Designing a minibinder against an LprI-like domain from Herbaspirillum

The surface covered by this binder was a helical face of the Herbaspirillum lysozyme inhibitor LprI-like N-terminal domain-containing protein, where charged and polar side chains surround a patch of tyrosine, isoleucine and leucine. The binder was an 81-residue helical miniprotein. All structures and binding effects below came from computation, with nothing measured in the lab.

Target sequence: MNLSLWRLAALLSLSTLSIAAHALDCDKTGAETQSDMDQCSTQALNKADAELNQTYIDYRNRLNKSQQNQIRDVQLAWIKYRDLSCKYASSSTTGGSAHGMALQSCLTQKTQERTKELKVLSSCPEGDVSCPR

Starting binder: QKLEDFIETLNPKDREKAEKIYKQFKKFVKSMKKGNGGDIDDDDDKDAVEYMMARFKNLDESDKKKLKKLYKEELKELKKQ

The predicted pose of the binder on its target:
């Protein structure tokens, strides 16, 4: 009697472990495999890219047309710089299992730095001659 | 339509990225229309297409050329909306 209830509970517990296909939670310390670390690296880059894209769009929309054309050219040059710089910086890991993560970590850090730069530009106080307003 | 159809033909990793960038592209075009009073010029076209295409890092060259062409076509359709 009690043994059959425990068997059903154990089967249900195993089933719930198998059924719950959760996205990897990268905020926890559960990223122990290279595959987990690669997924977390990809999630971080995707988040950084989305934040930069939104920040760029919001800043661009506050500018006049001439400034919009200029910041677009800066942003396109910056993307090229980021990609080449991180390709070079991660080149020593080429062919290794950690290469994808090294490349994406570099891209993420530079992308976050660019977002901060654009936020500073968009927050310039009145009269600051270093801001293109 | 055509851009969405092509995205579905990509391998899963490239398809997931292309879908995210397409959502960003539509948002970007909508934002540009609001900022310009509904008028999007050739410089805005360059911004909308070149910026999104620069976000693809490891796409093979044939897919990249196809996507760029399809993004230009999709931009024309989004301007009509």
């Amino acid at each position: 009697m009690n043994l059959s209830l425990w068997r059903l509970a154990a089967l249900l517990s195993l089933s719930t472990l198998s059924i719950a296909a959760h996205a990897l939670d990268c905020d926890k310390t559960g990223a122990e495999t290279q595959s987990d670390m690669d997924q977390c690296s990809t999630q971080a880059l995707n988040k950084a890219d989305a934040e930069l894209n939104q920040t760029y769009i919001d800043y661009r929309n506050r500018l006049n047309k001439s400034q919009q054309n200029q910041i677009r050219d800066v942003q396109l040059a910056w993307i090229k710089y980021r990609d080449l710089s991180c390709k070079y910086a991660s080149s020593s890991t080429t062919g290794g299992s950690a290469h994808g993560m090294a490349l994406q970590s570099c891209l993420t850090q530079k992308t976050q730095e660019r977002t901060k730069e654009l936020k500073v530009l968009s927050s310039c106080p009145e009269g600051d001659v270093s801001c293109p307003r | 339509q055509k851009l969405e159809d092509f995205i579905e033909t990509l391998n899963p990793k490239d398809r997931e990225k292309a879908e995210k960038i397409y959502k960003q592209f539509k948002k970007f075009v909508k934002s540009m229309k609001k900022g310009n009073g509904g008028d999007i010029d050739d410089d805005d076209d360059k911004d909308a297409v070149e910026y999104m295409m620069a976000r693809f890092k490891n796409l093979d060259e044939s897919d990249k050329k196809k996507l760029k062409k399809l993004y230009k076509e999709e931009l024309k359709e989004l301007k009509k909306q």

Each mutant was made from, and compared with, the baseline, meaning the best design up to that point. Substitutions always refer to the binder.

1. D43M lowered predicted affinity. In helix 3, Asp43 had hydrogen-bonded to the target's Asn69 and, through a backbone bond, to Arg72. Methionine cannot replace a carboxylate's polar interactions, a plausible cause, although the mutant could not be placed reliably on the target.

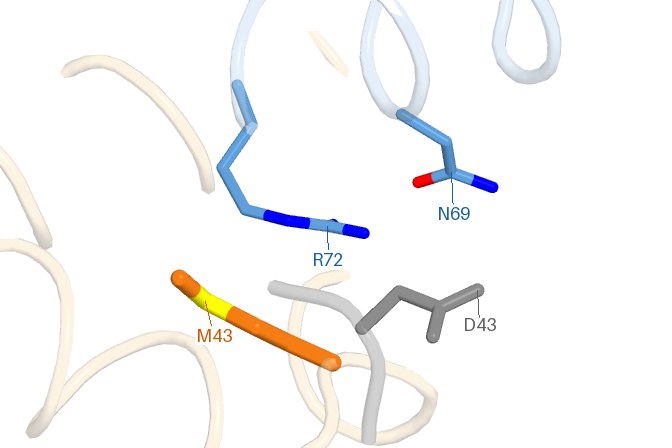
D43M near Asn69 and Arg72, with the mutant laid onto the earlier pose, the old side chain gray, the new one orange and target residues blue. Each close-up shows one of several predicted models, with close polar atoms joined by dashes; the text follows the consensus of the predictions, so the two can differ.

2. F28W, D44T, M52R and R55V together came out behind in the prediction. Phe28 had rested against the target's Tyr56, Ile57 and Arg60, while Met52 only grazed Asn53. Threonine and valine removed the charges that had paired Asp44 with target Arg60 and Lys65, and Arg55 with target Asp49. The new pose was uncertain, and no one substitution could be blamed.

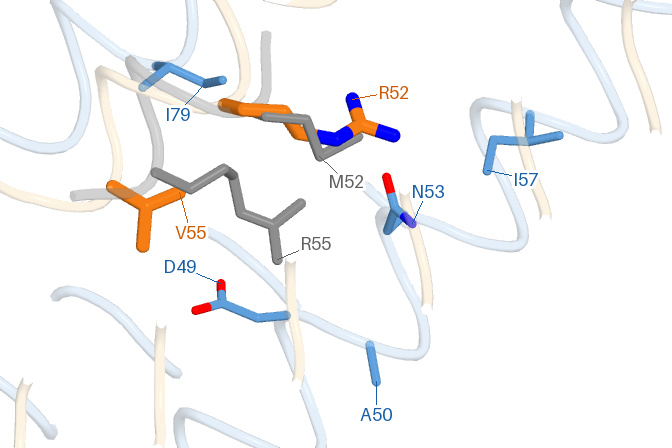
R55V and M52R, laid onto the earlier pose, near target Asp49, Asn53 and Ile79.

3. D44E was expected to hurt, and no dependable binding pose emerged. Glutamate kept the charge but added a methylene, which suggests that the helix 3 salt bridges to the target's Arg60 and Lys65 depended on aspartate's shorter reach.

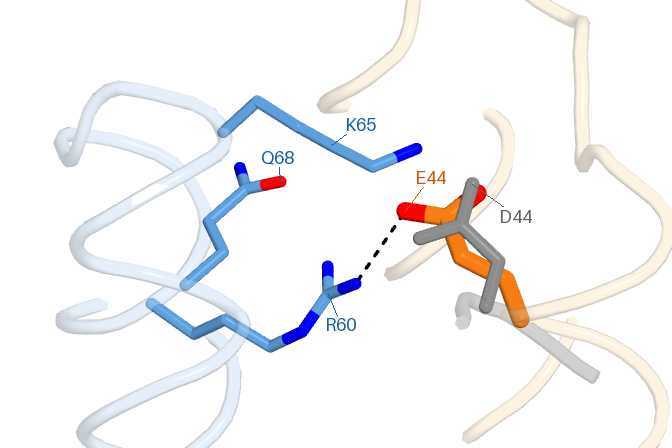
D44E with target Arg60, Lys65 and Gln68.

4. K20E raised predicted affinity and became the baseline. This helix 2 position hardly met the target, brushing Asn46 as lysine and Ala50 as glutamate. Nearby, the binder's Lys17 gained a salt bridge to target Asp49, while Phe28 lost contact with target Tyr56. The benefit may therefore have been indirect, with Lys17 settling differently once its positive neighbor was gone.

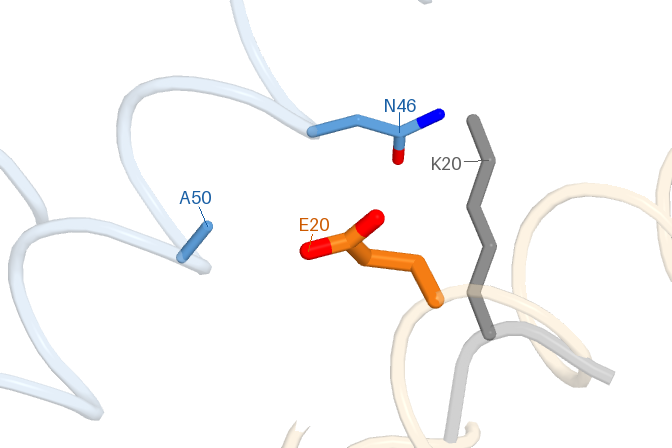
K20E with target Asn46 and Ala50.

5. K17R, also in helix 2, was predicted to be advantageous and was carried forward. Arginine gave up the salt bridge to the target's Asp49 and lay against Leu45, close to the like-charged Arg82. The binder's Tyr51 also lost contact with target Asn53. The added packing may have helped, but these contacts did not readily explain the gain.

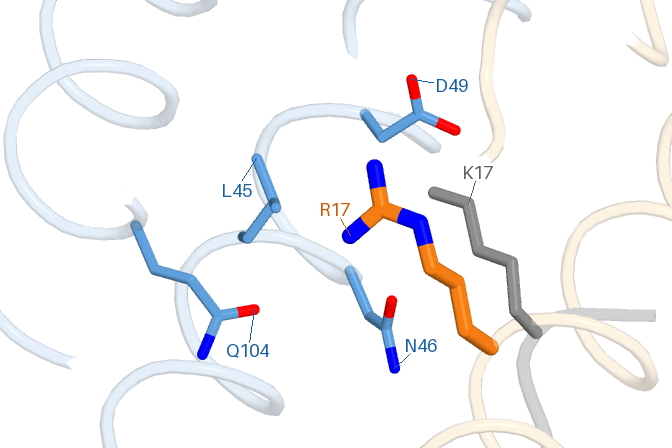
K17R with target Leu45, Asn46 and Asp49.

6. With R17Q, D41S, K57G and L67F, predicted affinity was lower. Gln17 only skimmed the target's Asn46 instead of meeting Leu45, Ser41 lost the bridge to target Lys65, and Gly57 gave up contact with target Asp83 and Leu107. Position 67 stayed off the interface. Any of these losses could have contributed.

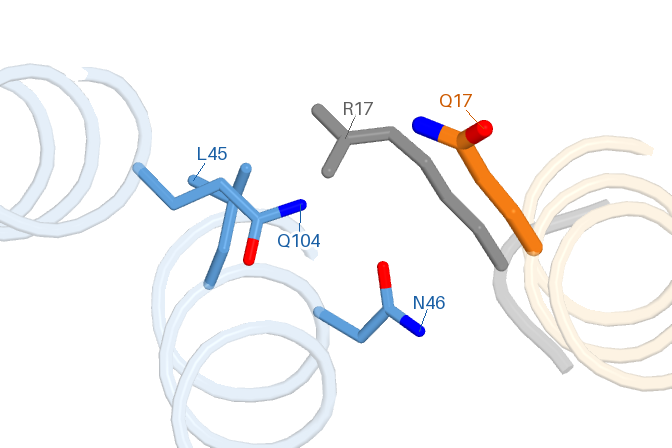
R17Q with target Leu45, Asn46 and Gln104.

7. Q24E, D41N, D47S and R55Y were predicted to be severely damaging as a set. Gln24 had hydrogen-bonded to the target's Asn53, while Asp41, Asp47 and Arg55 had formed salt bridges with its Lys65, Arg72 and Asp49, respectively. Neutralizing them together probably cost too much charge pairing, though the mutant's pose was too uncertain to confirm it.

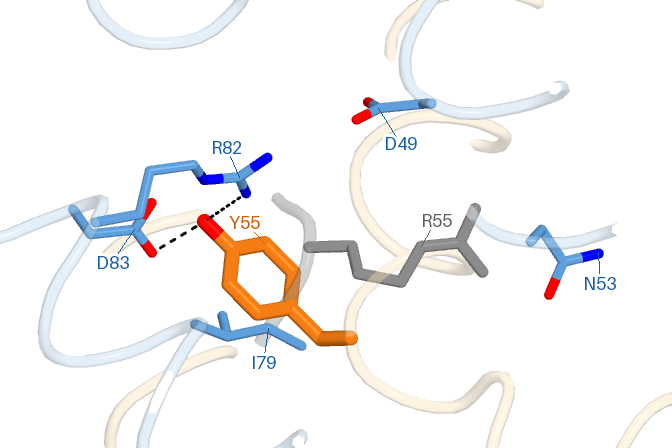
R55Y with target Asp49, Asn53 and Ile79.

8. D41S alone came out behind in the prediction. The loop aspartate had paired with the target's Lys65, which neutral serine scarcely reached, and the binder's Lys27 lost its hydrogen bond to target Gln54. A negative charge seemed useful here even outside a helix.

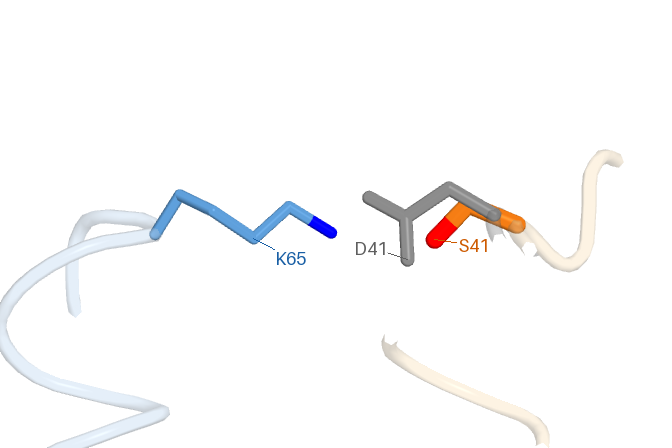
D41S near target Lys65, with the old binder laid onto the new pose.

9. Combining R17K, S31N, D41E and D44E gave much lower predicted affinity and no trustworthy pose. Arg17 had contacted the target's Leu45, Ser31 had hydrogen-bonded to Asn61, and both aspartates had paired with Lys65. All charges were preserved, so side-chain geometry probably mattered. R17K also reversed an earlier gain, and D44E had already fared poorly alone.

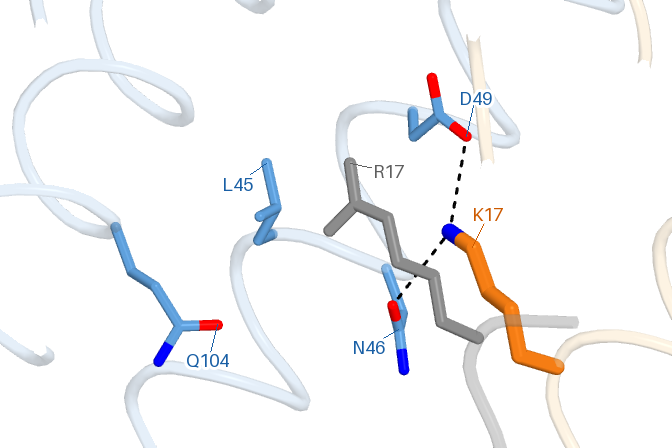
R17K with target Leu45, Asn46 and Asp49.

10. F28M, K30R, D45A and K57S were jointly expected to hurt. Met28 kept the target's Tyr56 and Ile57 but lost Arg60, and Ser57 retained only faint contact with target Asp83 and Leu107. Positions 30 and 45 engaged nothing consistently. The binder's Glu20 gained contact with target Asn46, apparently too little to compensate.

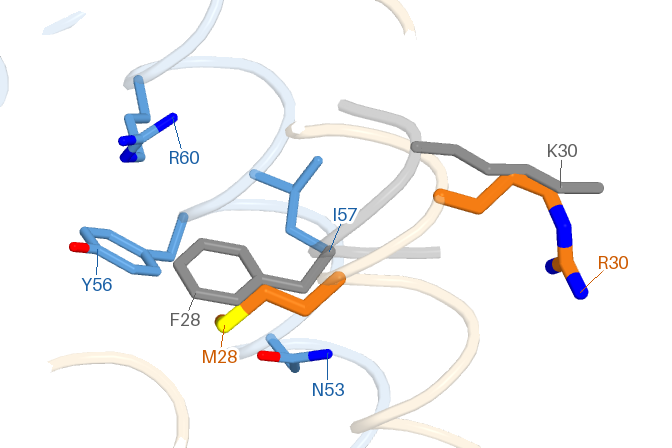
F28M and K30R with target Tyr56, Ile57 and Arg60.

11. K13H with D44W fell far behind in the prediction. Lys13 had only brushed the target's Thr42, whereas Asp44 had paired with Lys65. A bulky, neutral ring at position 44 was the likelier culprit, but the substitutions were not separated and the pose was unreliable.

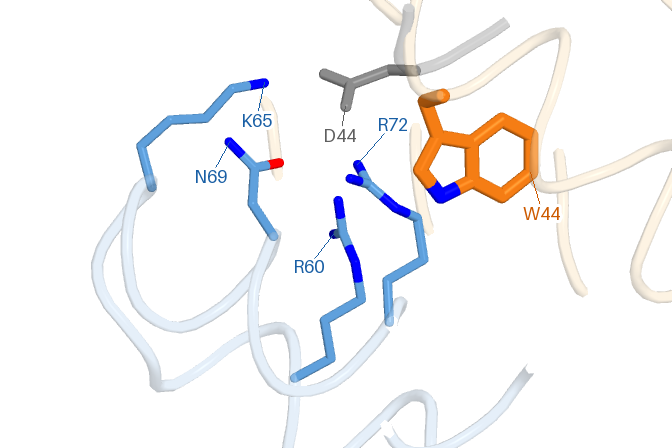
D44W with target Arg60, Lys65, Asn69 and Arg72.

12. F28M by itself lowered predicted affinity. In helix 2, methionine still met the target's Tyr56 and Ile57, but no longer Arg60. In this baseline, the flat aromatic ring apparently covered the patch better than a flexible chain.

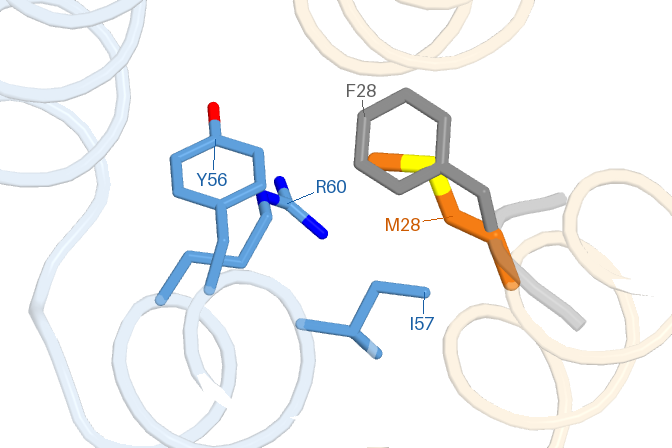
F28M with target Tyr56, Ile57 and Arg60.

13. K13M, E20S, G35N and K57S came out ahead in the prediction, and all entered the baseline. Along helix 2, Met13 reached the target's Asp38 and Gln104, Ser20 met Asn46, and Asn35 met Asn61. The binder's Glu16 and Arg17 also gained contact with target Thr42. In the loop, Ser57 replaced a lysine that had sat beside the target's positive Arg82, and hydrogen-bonded to Arg82, Asp83 and, through a backbone bond, Lys87. Relief of repulsion may have helped, but K57S had made no such bonds in mutant 10, so the credit stayed with the group.

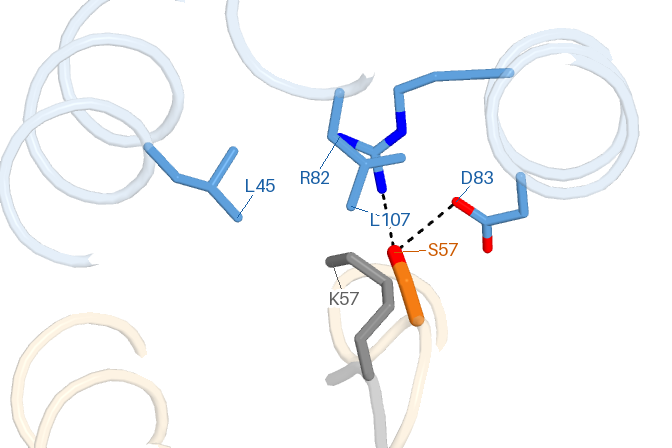
K57S with target Arg82, Asp83 and Leu107.

14. R55P was predicted to be damaging. Arg55 had bridged to the target's Asp49 and leaned against Asn53, whereas proline just grazed Ile79 and Asp83. The binder's Ser57 also lost its bond to target Arg82. Besides removing the charge, proline may have distorted the end of helix 3.

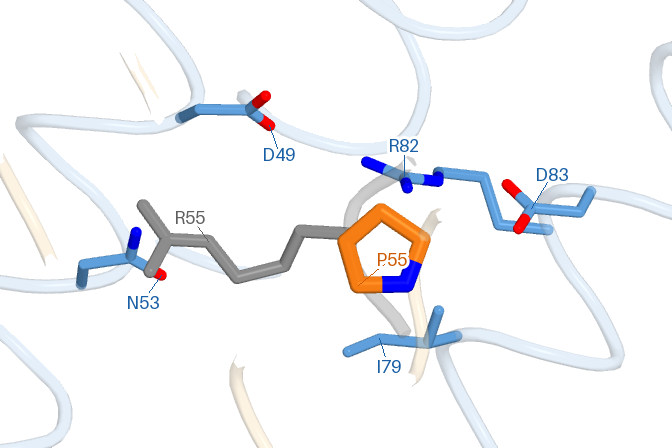
R55P with target Asp49, Asn53, Ile79 and Asp83.

15. Predicted affinity was far lower with Q24S, K27N, K46W and A54M. The shorter Ser24 and Asn27 lost hydrogen bonds to the target's Asn53 and Gln54, Trp46 lost contact with Arg72, and the binder's Asp43 lost its bond to target Asn69. Met54 reached target Lys80 as well as Ile79, but the extra packing seemingly could not offset the polar losses.

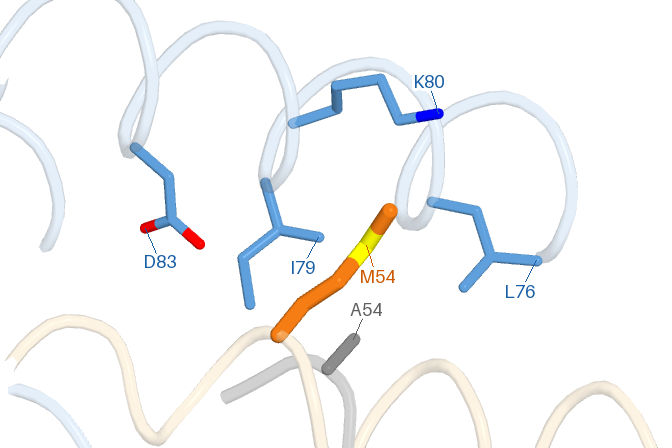
A54M with target Leu76, Ile79 and Lys80.

16. K34A was predicted to be tolerated, with about the same result, and was not kept. Neither side chain at this helix 2 position engaged the target consistently. A new contact between the binder's Asp47 and target Tyr56 brought no evident benefit.

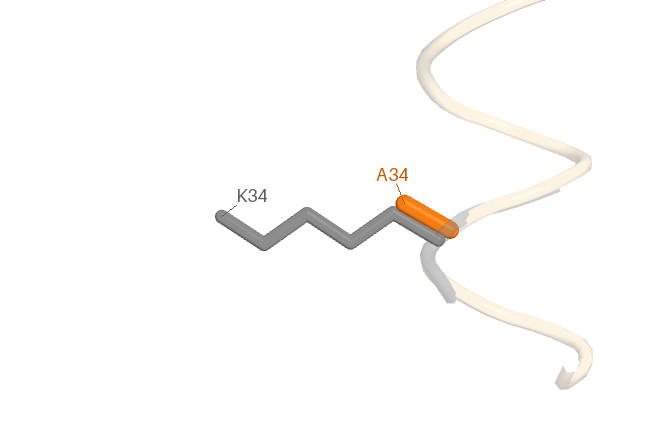
K34A, with no target residue close enough to be drawn.

17. N11K, F28M, R55N and D60S left the design behind in the prediction. Asn55 could not keep the salt bridge to the target's Asp49, and Met28 traded target Ile57 and Arg60 for Tyr56. The binder's loop positions 11 and 60 stayed off the interface. The lost bridge was a plausible contributor, as in mutant 14.

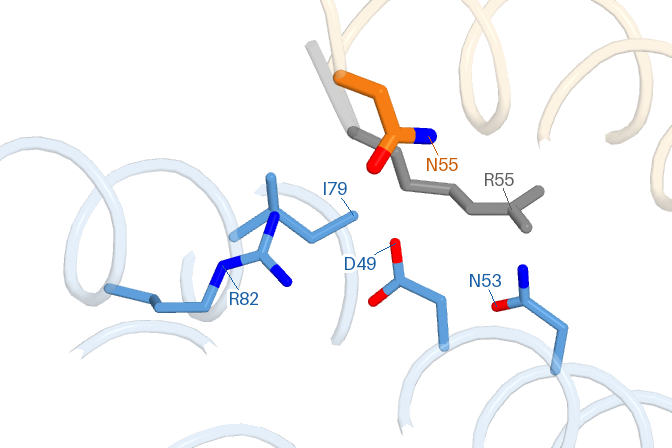
R55N with target Asp49, Asn53 and Arg82.

18. E50R left predicted affinity essentially unchanged and was not adopted. In helix 3, glutamate had skimmed the target's Leu76, while arginine sat near the like-charged Arg72. The binder's Asp43 also lost its bonds to target Asn69 and Arg72. These contacts did not explain the neutral result.

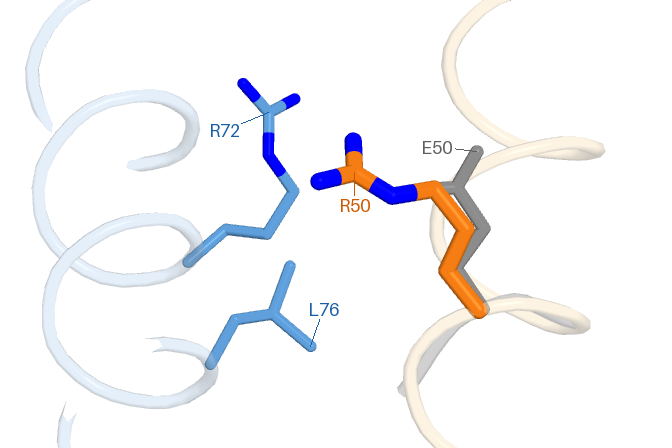
E50R with target Arg72 and Leu76.

19. E16M with F28M gave higher predicted affinity, and both were kept. Met16, in helix 2, retained contact with the target's Thr42 and a backbone bond to Asn46, and spread onto Gln39 and Gln43. Met28 swapped target Arg60 for Tyr56, and the binder's Tyr51 gained a hydrogen bond to target Gln75. Since F28M alone had done worse in an earlier baseline, Met16 was the likelier source of the gain, though it was never tested alone.

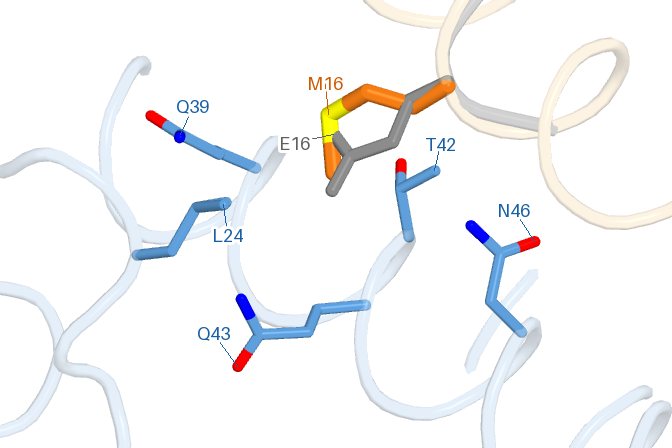
E16M with target Gln39, Thr42, Gln43 and Asn46.

Mutant 19 was the best design overall, far ahead of the start in the prediction and with a confidently modelled interface. Relative to the start it carried K13M, E16M, K17R, K20S, F28M, G35N and K57S.

Final binder: QKLEDFIETLNPMDRMRAESIYKQFKKMVKSMKKNNGGDIDDDDDKDAVEYMMARFSNLDESDKKKLKKLYKEELKELKKQ

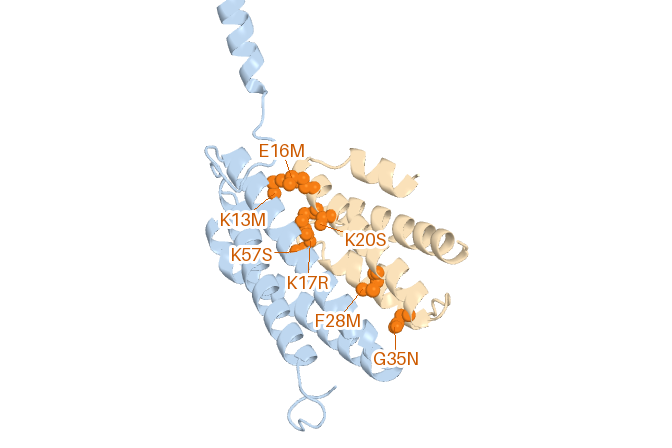
The final complex, with the target pale blue, the binder pale orange and side chains that differ from the start as orange spheres.

The predictions favored an acidic binder cluster of Asp41, Asp43, Asp44 and Asp47 facing the target's Arg60, Lys65, Asn69 and Arg72, with Arg17 and Arg55 near its Asp49. Between them, hydrophobic side chains at binder positions 28, 51 and 54 covered target Tyr56, Ile57, Leu76 and Ile79, while Gln24 and Ser31 hydrogen-bonded to target Asn53 and Asn61. Methionines at 13 and 16 and small polar serines at 20 and 57 suited the edges, although that evidence came from combined substitutions. What the predictions argued against was neutralizing binder Asp41 or Asp43, replacing Asp44 even with glutamate, and giving up Arg55.